Editing an antibody Fv against a family 2 glycosyltransferase

The target was a glycosyltransferase family 2 protein from Bacillota, possibly a single domain of it. The site combined helical surfaces with neighbouring loops.

Target sequence: MSENKEPLVTTVITTYKRKPEIVKRALDSIVGQTYDNIEIFVVNDCPTDKKLIEDLKNMIASSSGDRTVHYIVVEKNGGACRARNIALEKAKGKYFACLDDDDEWLPKKIELQVRALEEHPDAVIAYCNAVIRYADIGKETVRFNKKTK

Starting Fv: VH: DVQLQESGPSLVKPSQTLSLTCSVTGDSVTSRLWSWIRKFPGNRLEYMGYVSPSGSTYYNPSLKSRISITRDTSKNQYYLDLNSVTTEDTATYYCANGALRYWGQGTLVTVSA VL: DIVLTQSPATLSVTPGNSVSLSCRASQSVGGVLHWYQQKSHESPRLLIKAVKYLQSGIPSRFSGSGSGTDFTLSINSVETEDFGMYFCQQSSEDSDTFGGGTKLEIK

Modelled complex:
């Protein structure tokens, strides 16, 4: 097998009018994951607060380590589901996981959940807390199925 | 890229505290899990614990009353303190990142009267 | 704690032959099992992550397999640089533990 063939996991933090240090805690918990093959999106749903936009940009630059972090500022406020869909449309990962901007993941979360999903593909939705059921966000479920299939 | 180097005493007397430093270059001590592992004579490896980006710690239950892992972000270093050592704590001590991909060269610590 | 039992403790092999190293867990590790090589006077080197994912710079003659409690590291056509210690390691919600190691030596 060639190197680093672990599935890519796309992770997203959506944020709206949140202090940068709170978002930093969430970001640090993804950057510090034991799983290597992660891309990270931070989607700022507040296009009108120029100071917050800049403060988040600076925090992300200082906190990303060797991870690739994509910072997106939406054009118009549309809520968390719409912000997640923006990341999903750009996502390259086999799996997609969402983290609330005021929450954090345990260090082994992605590693353990990806392993469970790889061993039990018919249980994908049941193991991913960040995956919202189709009935709640139909677009996200459809795009997730395209990425996983 | 990422490099780790252990430093500290090679000889510690029983009942004292074993204190080691890991210097990290090529990454921030606040951006990853950073771990301590030791290898006993006879090649047995033991995972000792980590410090997370948030500063939270995990300690192996066999050590948790004696172990402390801390860090200094200004020096980009993290530390191991192991209290009340005995000769059974003689081992080569390694620092490593959370994925255990980057390891220090290891430092032998002998506990002897 | 999850106990990892590696067998054999020592494996003697003539270069060019193939070998398999066993790691058996006392309970299921959910497939989060890693393999390391350690040569004399060196630090451990990650070979295979999560059962089967070969790491950068590791020759393709190395492979990993297994699930549940039984895991195997295979080396096809052993080369002289492959001699040394091999360790398995599990990472679970509750613990991180290593196996006792298998020494691979020249026959």
């Amino acid at each position: 097998m060639s190197e680093n063939k672990e599935p890519l996991v796309t992770t997203v933090i959506t944020t709206y009018k949140r202090k940068p240090e709170i978002v930093k805690r969430a970001l640090d918990s993804i950057v510090g994951q034991t799983y290597d093959n992660i891309e990270i999106f931070v989607v700022n749903d507040c296009p009108t607060d120029k100071k917050l936009i800049e403060d988040l940009k600076n925090m992300i630059a200082s906190s990303s380590g060797d991870r690739t972090v994509h910072y997106i500022v939406v054009e118009k406020n549309g809520g968390a589901c719409r912000a997640r869909n923006i990341a999903l449309e750009k996502a390259k990962g086999k799996y997609f996981a969402c983290l609330d901007d005021d929450d954090e993941w345990l260090p082994k979360k992605i590693e353990l959940q990806v392993r469970a999903l790889e061993e039990h593909p018919d249980a994908v939705i049941a193991y991913c807390n960040a995956v919202i059921r189709y009935a709640d966000i139909g677009k996200e479920t459809v795009r997730f199925n395209k990425k996983t299939k | 890229d990422v490099q780790l180097q252990e430093s500290g005493p090679s000889l510690v007397k029983p009942s004292q505290t074993l204190s080691l430093t890991c210097s990290v270059t090529g990454d921030s001590v606040t951006s990853r899990l950073w771990s301590w592992i030791r290898k006993f004579p006879g090649n047995r490896l033991e995972y000792m614990g980590y410090v997370s980006p948030s500063g939270s710690t995990y300690y192996n239950p066999s050590l948790k009353s004696r172990i402390s892992i801390t860090r200094d972000t200004s020096k980009n270093q993290y530390y191991l303190d192991l209290n009340s050592v005995t000769t059974e704590d003689t081992a080569t001590y390694y620092c490593a990142n959370g994925a255990l991909r980057y390891w220090g060269q290891g430092t032998l610590v002998t506990v002897s009267a | 704690d999850i106990v990892l039992t590696q067998s054999p403790a020592t494996l003697s092999v003539t270069p060019g032959n193939s070998v398999s190293l066993s790691c058996r867990a006392s309970q299921s590790v959910g497939g989060v099992l890693h393999w390391y090589q350690q040569k004399s006077h060196e630090s451990p080197r990650l070979l295979i992550k999560a059962v089967k994912y070969l790491q950068s710079g590791i020759p393709s003659r190395f492979s990993g397999s297994g699930s549940g409690t039984d895991f195997t590291l295979s080396i096809n056509s052993v080369e002289t640089e492959d001699f040394g210690m091999y360790f398995c390691q599990q990472s679970s919600e509750d613990s991180d533990t290593f196996g006792g190691g298998t020494k691979l030596e020249i026959k």

The site was rich in charged residues, including Glu6, Asp36 and Asp66 in loops and Lys108, Glu111, Arg115 and Glu119 in helices. Here target residues have no prefix, while H: and L: mark the binder's heavy and light chains, each numbered sequentially. All structures and outcomes came from computational prediction, and real binding may differ. Each variant was made from, and compared with, the best design so far, called the parent.

Variant 1. The edits were H:Pro53 to Tyr in CDR-H2 and L:Tyr53 to His in CDR-L2. The proline had rested against Asp28 and Gly32, and the tyrosine along Lys5, Glu6 and Pro7. The variant was predicted to bind worse and was dropped. It could not be placed reliably on the target, so its contacts were unknown, and either edit could have been responsible.

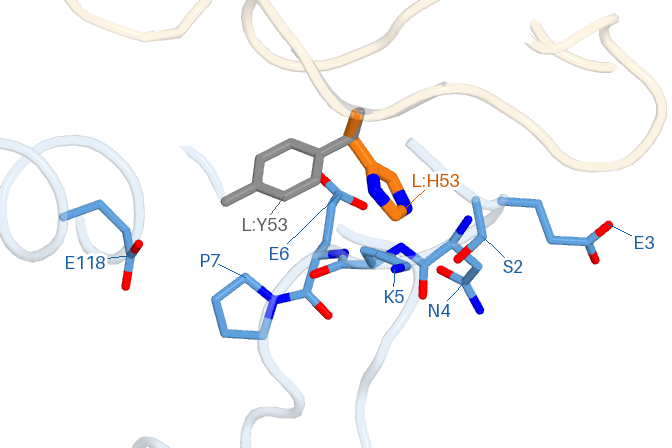
L:Tyr53 to His, overlaid on the parent's pose near Lys5, Glu6 and Pro7, with the old side chain gray, the new one orange and target residues blue. Dashes in these pictures mark polar contacts in a single prediction; the discussion ignores those that don't recur across predictions.

Variant 2. L:Gly31 to Asp in CDR-L1 was paired with L:Lys49 to Asn in the framework. The glycine had only grazed Arg115 and Glu119, whereas the lysine had formed salt bridges with Glu6 and Asp36 and a hydrogen bond to the Thr34 backbone. Together the edits were predicted to impair binding. No dependable pose emerged, although a short, neutral asparagine could not have kept those salt bridges.

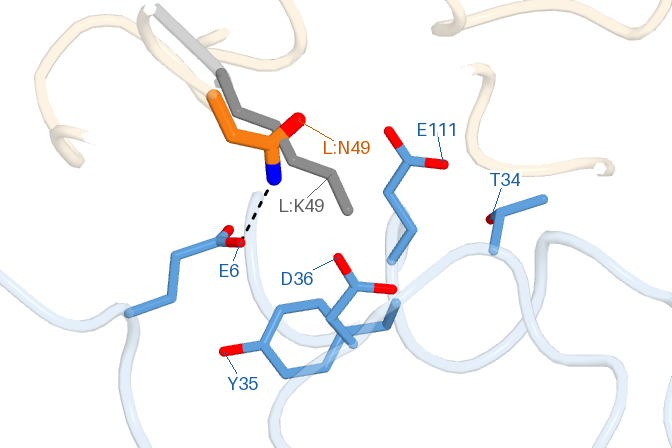
L:Lys49 to Asn, with target residues Glu6, Thr34 and Asp36.

Variant 3. L:Gly31 to Asp was made alone, at the same light contact with Arg115 and Glu119. This gave a poorer predicted binder, showing that the edit was unfavorable even with L:Lys49 intact. The new contacts were uncertain. The position may have had little room for a side chain, and Glu119 may also have repelled the added carboxylate.

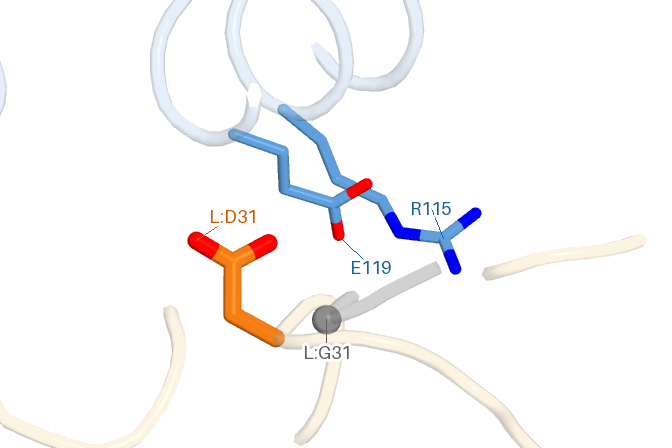
L:Gly31 to Asp, beside target residues Arg115 and Glu119.

Variant 4. L:Gly31 to Ile and L:Tyr53 to Leu put aliphatic side chains in place of the glycine near Arg115 and the ring lying along Lys5 to Pro7. The variant was predicted to bind worse. Its placement was unresolved, leaving crowding in CDR-L1 and loss of the flat ring as possible causes.

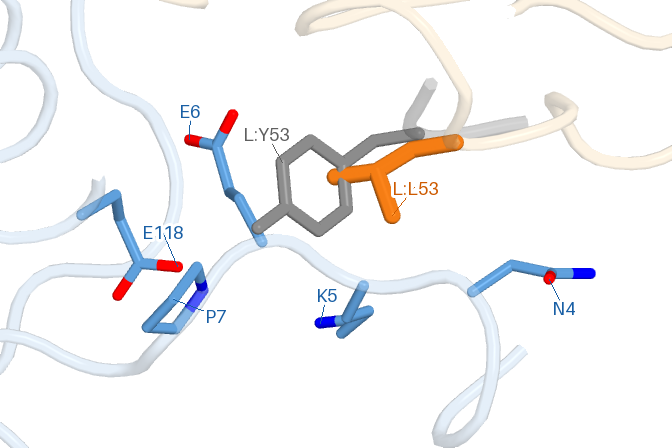
L:Tyr53 to Leu, with the target loop from Asn4 to Pro7.

Variant 5. H:Ser31 to Trp in CDR-H1 accompanied L:Tyr53 to Phe. The serine had brushed Val31, Gly32 and Gly65, while the tyrosine had covered Lys5 to Pro7. The pair was predicted to impair binding, and the starting design remained the parent. No trustworthy pose was obtained, and the cost of adding a bulky indole could not be separated from that of removing a hydroxyl.

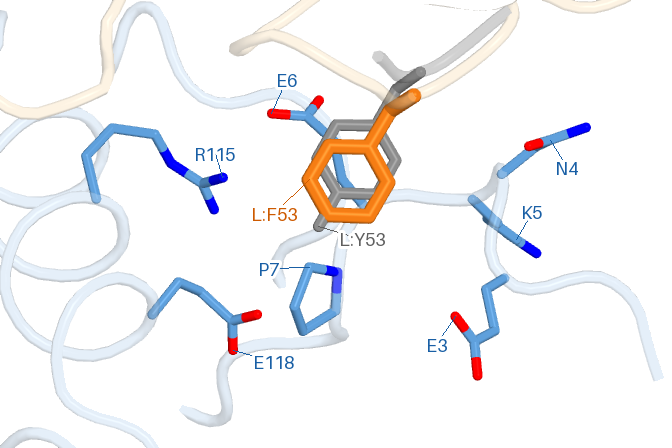
L:Tyr53 to Phe, near target residues Lys5, Glu6, Pro7 and Glu118.

Variant 6. L:Gly30 to Leu changed a CDR-L1 residue in marginal contact with Arg115 and Glu119. The variant was predicted to bind better and became the parent. The leucine itself still only skimmed those residues, but L:Ala50 now packed against Arg115, and L:Glu93 lost its packing with Leu112. The direct contacts did not explain the gain, which may have come from a small shift in how the light chain sat.

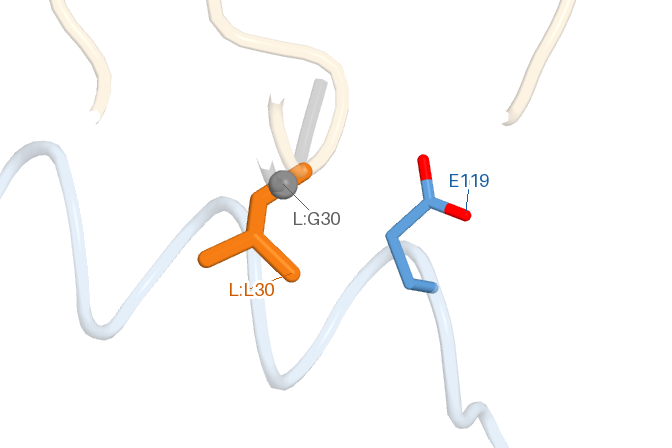
L:Gly30 to Leu, beside target residue Glu119.

Variant 7. H:Tyr50 to Phe removed the hydroxyl from a CDR-H2 ring that had leaned on Pro107. The result was a poorer predicted binder with no reliable pose. The hydroxyl therefore seemed to matter, although the parent's contacts did not reveal why.

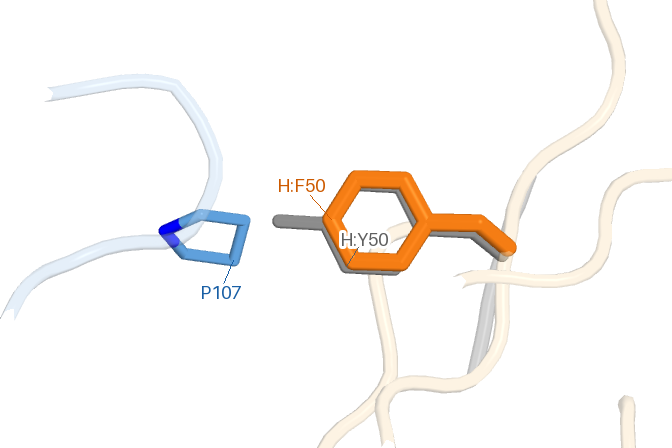
H:Tyr50 to Phe, beside target residue Pro107.

Variant 8. L:Tyr53 to Asp was combined with L:Ser91 to Gly in CDR-L3. In this parent the tyrosine had spanned Asn4 to Pro7 and hydrogen-bonded to Glu118, and the serine had made a backbone hydrogen bond with Lys108. The variant was predicted to bind far worse, and its contacts could not be assigned. Aspartate would have removed the ring and brought negative charge near Glu6 and Glu118, while glycine may have loosened CDR-L3.

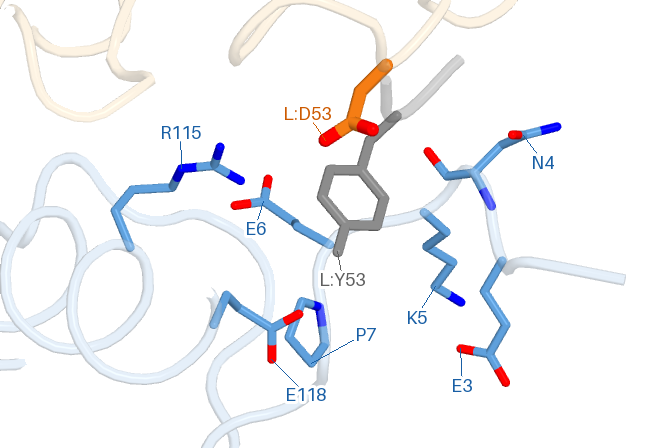
L:Tyr53 to Asp, with target residues Asn4 to Pro7, Arg115 and Glu118.

Variant 9. L:Tyr53 to Leu was now made alone, replacing the same contacts with Asn4 to Pro7 and Glu118. This single edit was predicted to impair binding severely. Although no clear pose resulted, the comparison isolated the tyrosine's importance. Hydrophobicity was apparently not enough, perhaps because a flat ring with a polar tip suited this largely polar loop better than a branched side chain did.

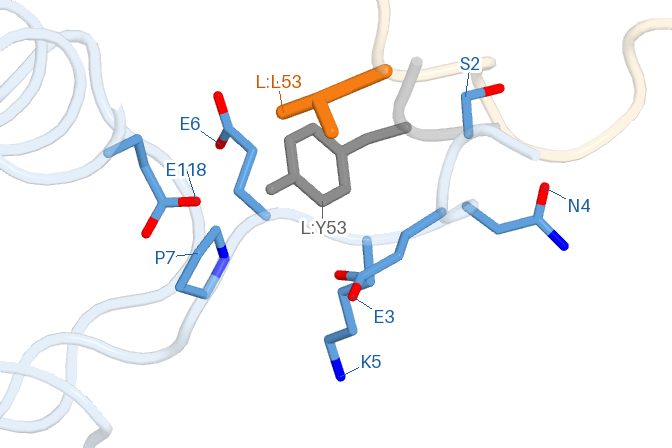
L:Tyr53 to Leu, with target residues Ser2 to Pro7 and Glu118.

Variant 10. The edits were H:Gly98 to Thr in CDR-H3 and L:Ser91 to His. The glycine had just reached Thr34, and the serine had made its backbone hydrogen bond with Lys108. Predicted binding was essentially unchanged, so the parent was kept. The histidine lay against Lys108 and Glu111 and hydrogen-bonded to the latter, while the threonine found no consistent partner. Either both edits were near neutral or their effects cancelled.

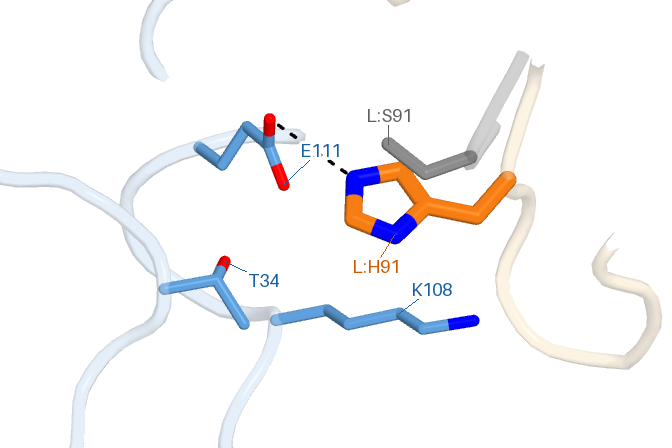
L:Ser91 to His, with target residues Thr34, Lys108 and Glu111.

Variant 11. H:Ala99 to Ser in CDR-H3 came with L:Val32 to Asn in CDR-L1. The alanine had lightly touched Thr34 and Asp36, and the valine had sat against Glu111 and Arg115. This was a better predicted binder, and both edits were carried forward. The serine hydrogen-bonded to Asp36, the asparagine stayed against Arg115, and L:Ser91 gained a hydrogen bond to Glu111. Meanwhile L:Lys49 lost its salt bridges and its bond to the Thr34 backbone. The new hydrogen bonds to carboxylates may have outweighed those losses, but neither edit could be credited alone.

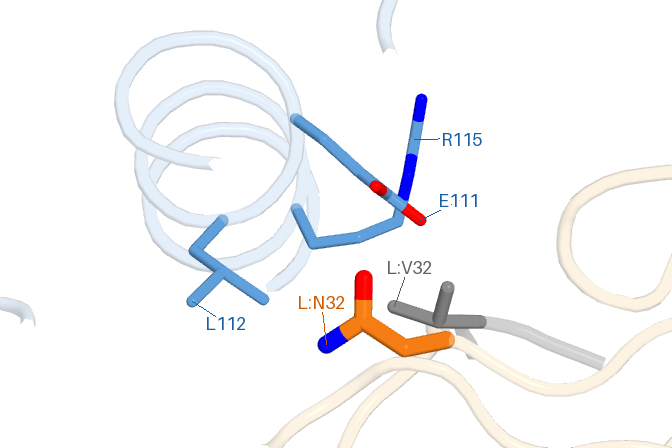
L:Val32 to Asn, with target residues Glu111, Leu112 and Arg115.

Variant 12. H:Pro53 to Gly and L:Tyr53 to Gln replaced the proline against Asp28 and Gly32 and the tyrosine against Asn4, Lys5 and Glu6. A far poorer predicted binder resulted, with no settled position on the target. Both edits exchanged a ring for a more flexible residue and plausibly cost packing, though their shares were unknown.

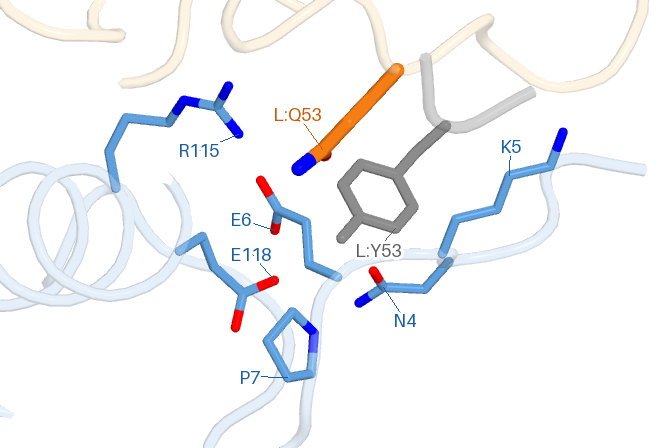
L:Tyr53 to Gln, near target residues Asn4, Lys5, Glu6 and Pro7.

Variant 13. H:Asp27 to Ser and H:Ser31 to Gly both altered CDR-H1. The aspartate had lain close to the similarly charged Asp66, and the serine had grazed Val31, Gly32 and Gly65. The edits were predicted to improve binding greatly, and the variant became the parent. H:Ser27 hydrogen-bonded to Asp66, while H:Gly31 made only slight contact with Val31, Gly65 and Asp66. H:Arg32 settled against Asp66, giving up a salt bridge with Asp36 but escaping the positive charge of Arg67, and H:Pro53 gained packing with Val31. Replacing repulsion with a hydrogen bond was a likely contributor, though the glycine may also have let the loop fit more closely.

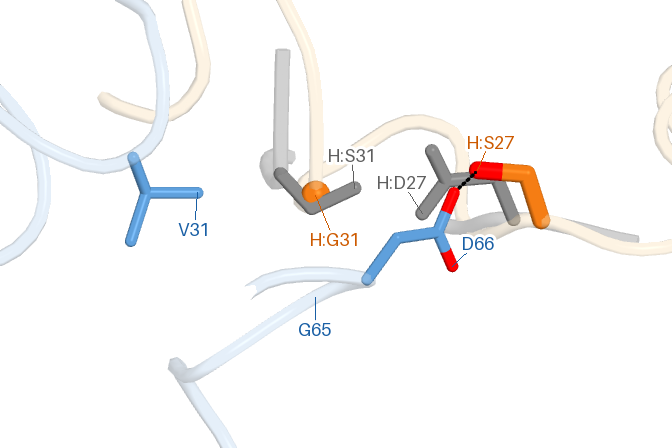
H:Asp27 to Ser and H:Ser31 to Gly, with target residues Val31, Gly65 and Asp66.

Variant 14. L:Asp96 to Tyr replaced a CDR-L3 residue that had formed a salt bridge with Lys108. The variant was predicted to bind much worse and was set aside. The tyrosine packed against Lys108 and hydrogen-bonded to it, but L:Glu93 lost its backbone hydrogen bond with that lysine. H:Arg32 also lost its packing with Asp66 and returned toward Asp36 and Arg67. Neutral contacts apparently could not replace the charge pairing at Lys108.

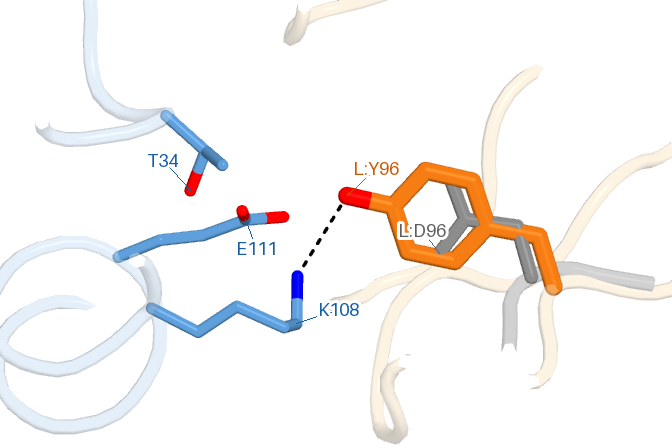
L:Asp96 to Tyr, with target residues Thr34, Lys108 and Glu111.

The best design was variant 13, which had a confidently modelled interface and was predicted to bind far better than the start. It carried H:Asp27 to Ser, H:Ser31 to Gly, H:Ala99 to Ser, L:Gly30 to Leu and L:Val32 to Asn.

Final Fv: VH: DVQLQESGPSLVKPSQTLSLTCSVTGSSVTGRLWSWIRKFPGNRLEYMGYVSPSGSTYYNPSLKSRISITRDTSKNQYYLDLNSVTTEDTATYYCANGSLRYWGQGTLVTVSA VL: DIVLTQSPATLSVTPGNSVSLSCRASQSVLGNLHWYQQKSHESPRLLIKAVKYLQSGIPSRFSGSGSGTDFTLSINSVETEDFGMYFCQQSSEDSDTFGGGTKLEIK

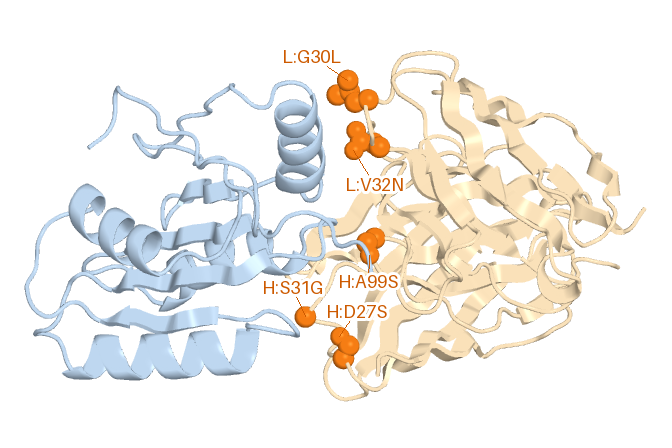
The final complex, with the target pale blue, the binder pale orange and side chains that differ from the start as orange spheres.

For this target, the predictions most clearly favored the tyrosine ring of L:Tyr53 along Asn4 to Pro7, the carboxylate of L:Asp96 opposite Lys108, and H:Tyr50, hydroxyl included, against Pro107. Near Arg115 and Glu119 they favored the larger L:Leu30 beside an unchanged L:Gly31. On the evidence of paired edits, they also favored small hydrogen-bond donors facing the acidic loops, with H:Ser27 at Asp66 and H:Ser99 at Asp36, accompanied by H:Gly31 and L:Asn32. H:Pro53 and L:Lys49 seemed worth keeping, though neither was changed alone. The predictions argued against placing carboxylates beside the target's own, replacing the interface tyrosines, and removing the charged partner of Lys108.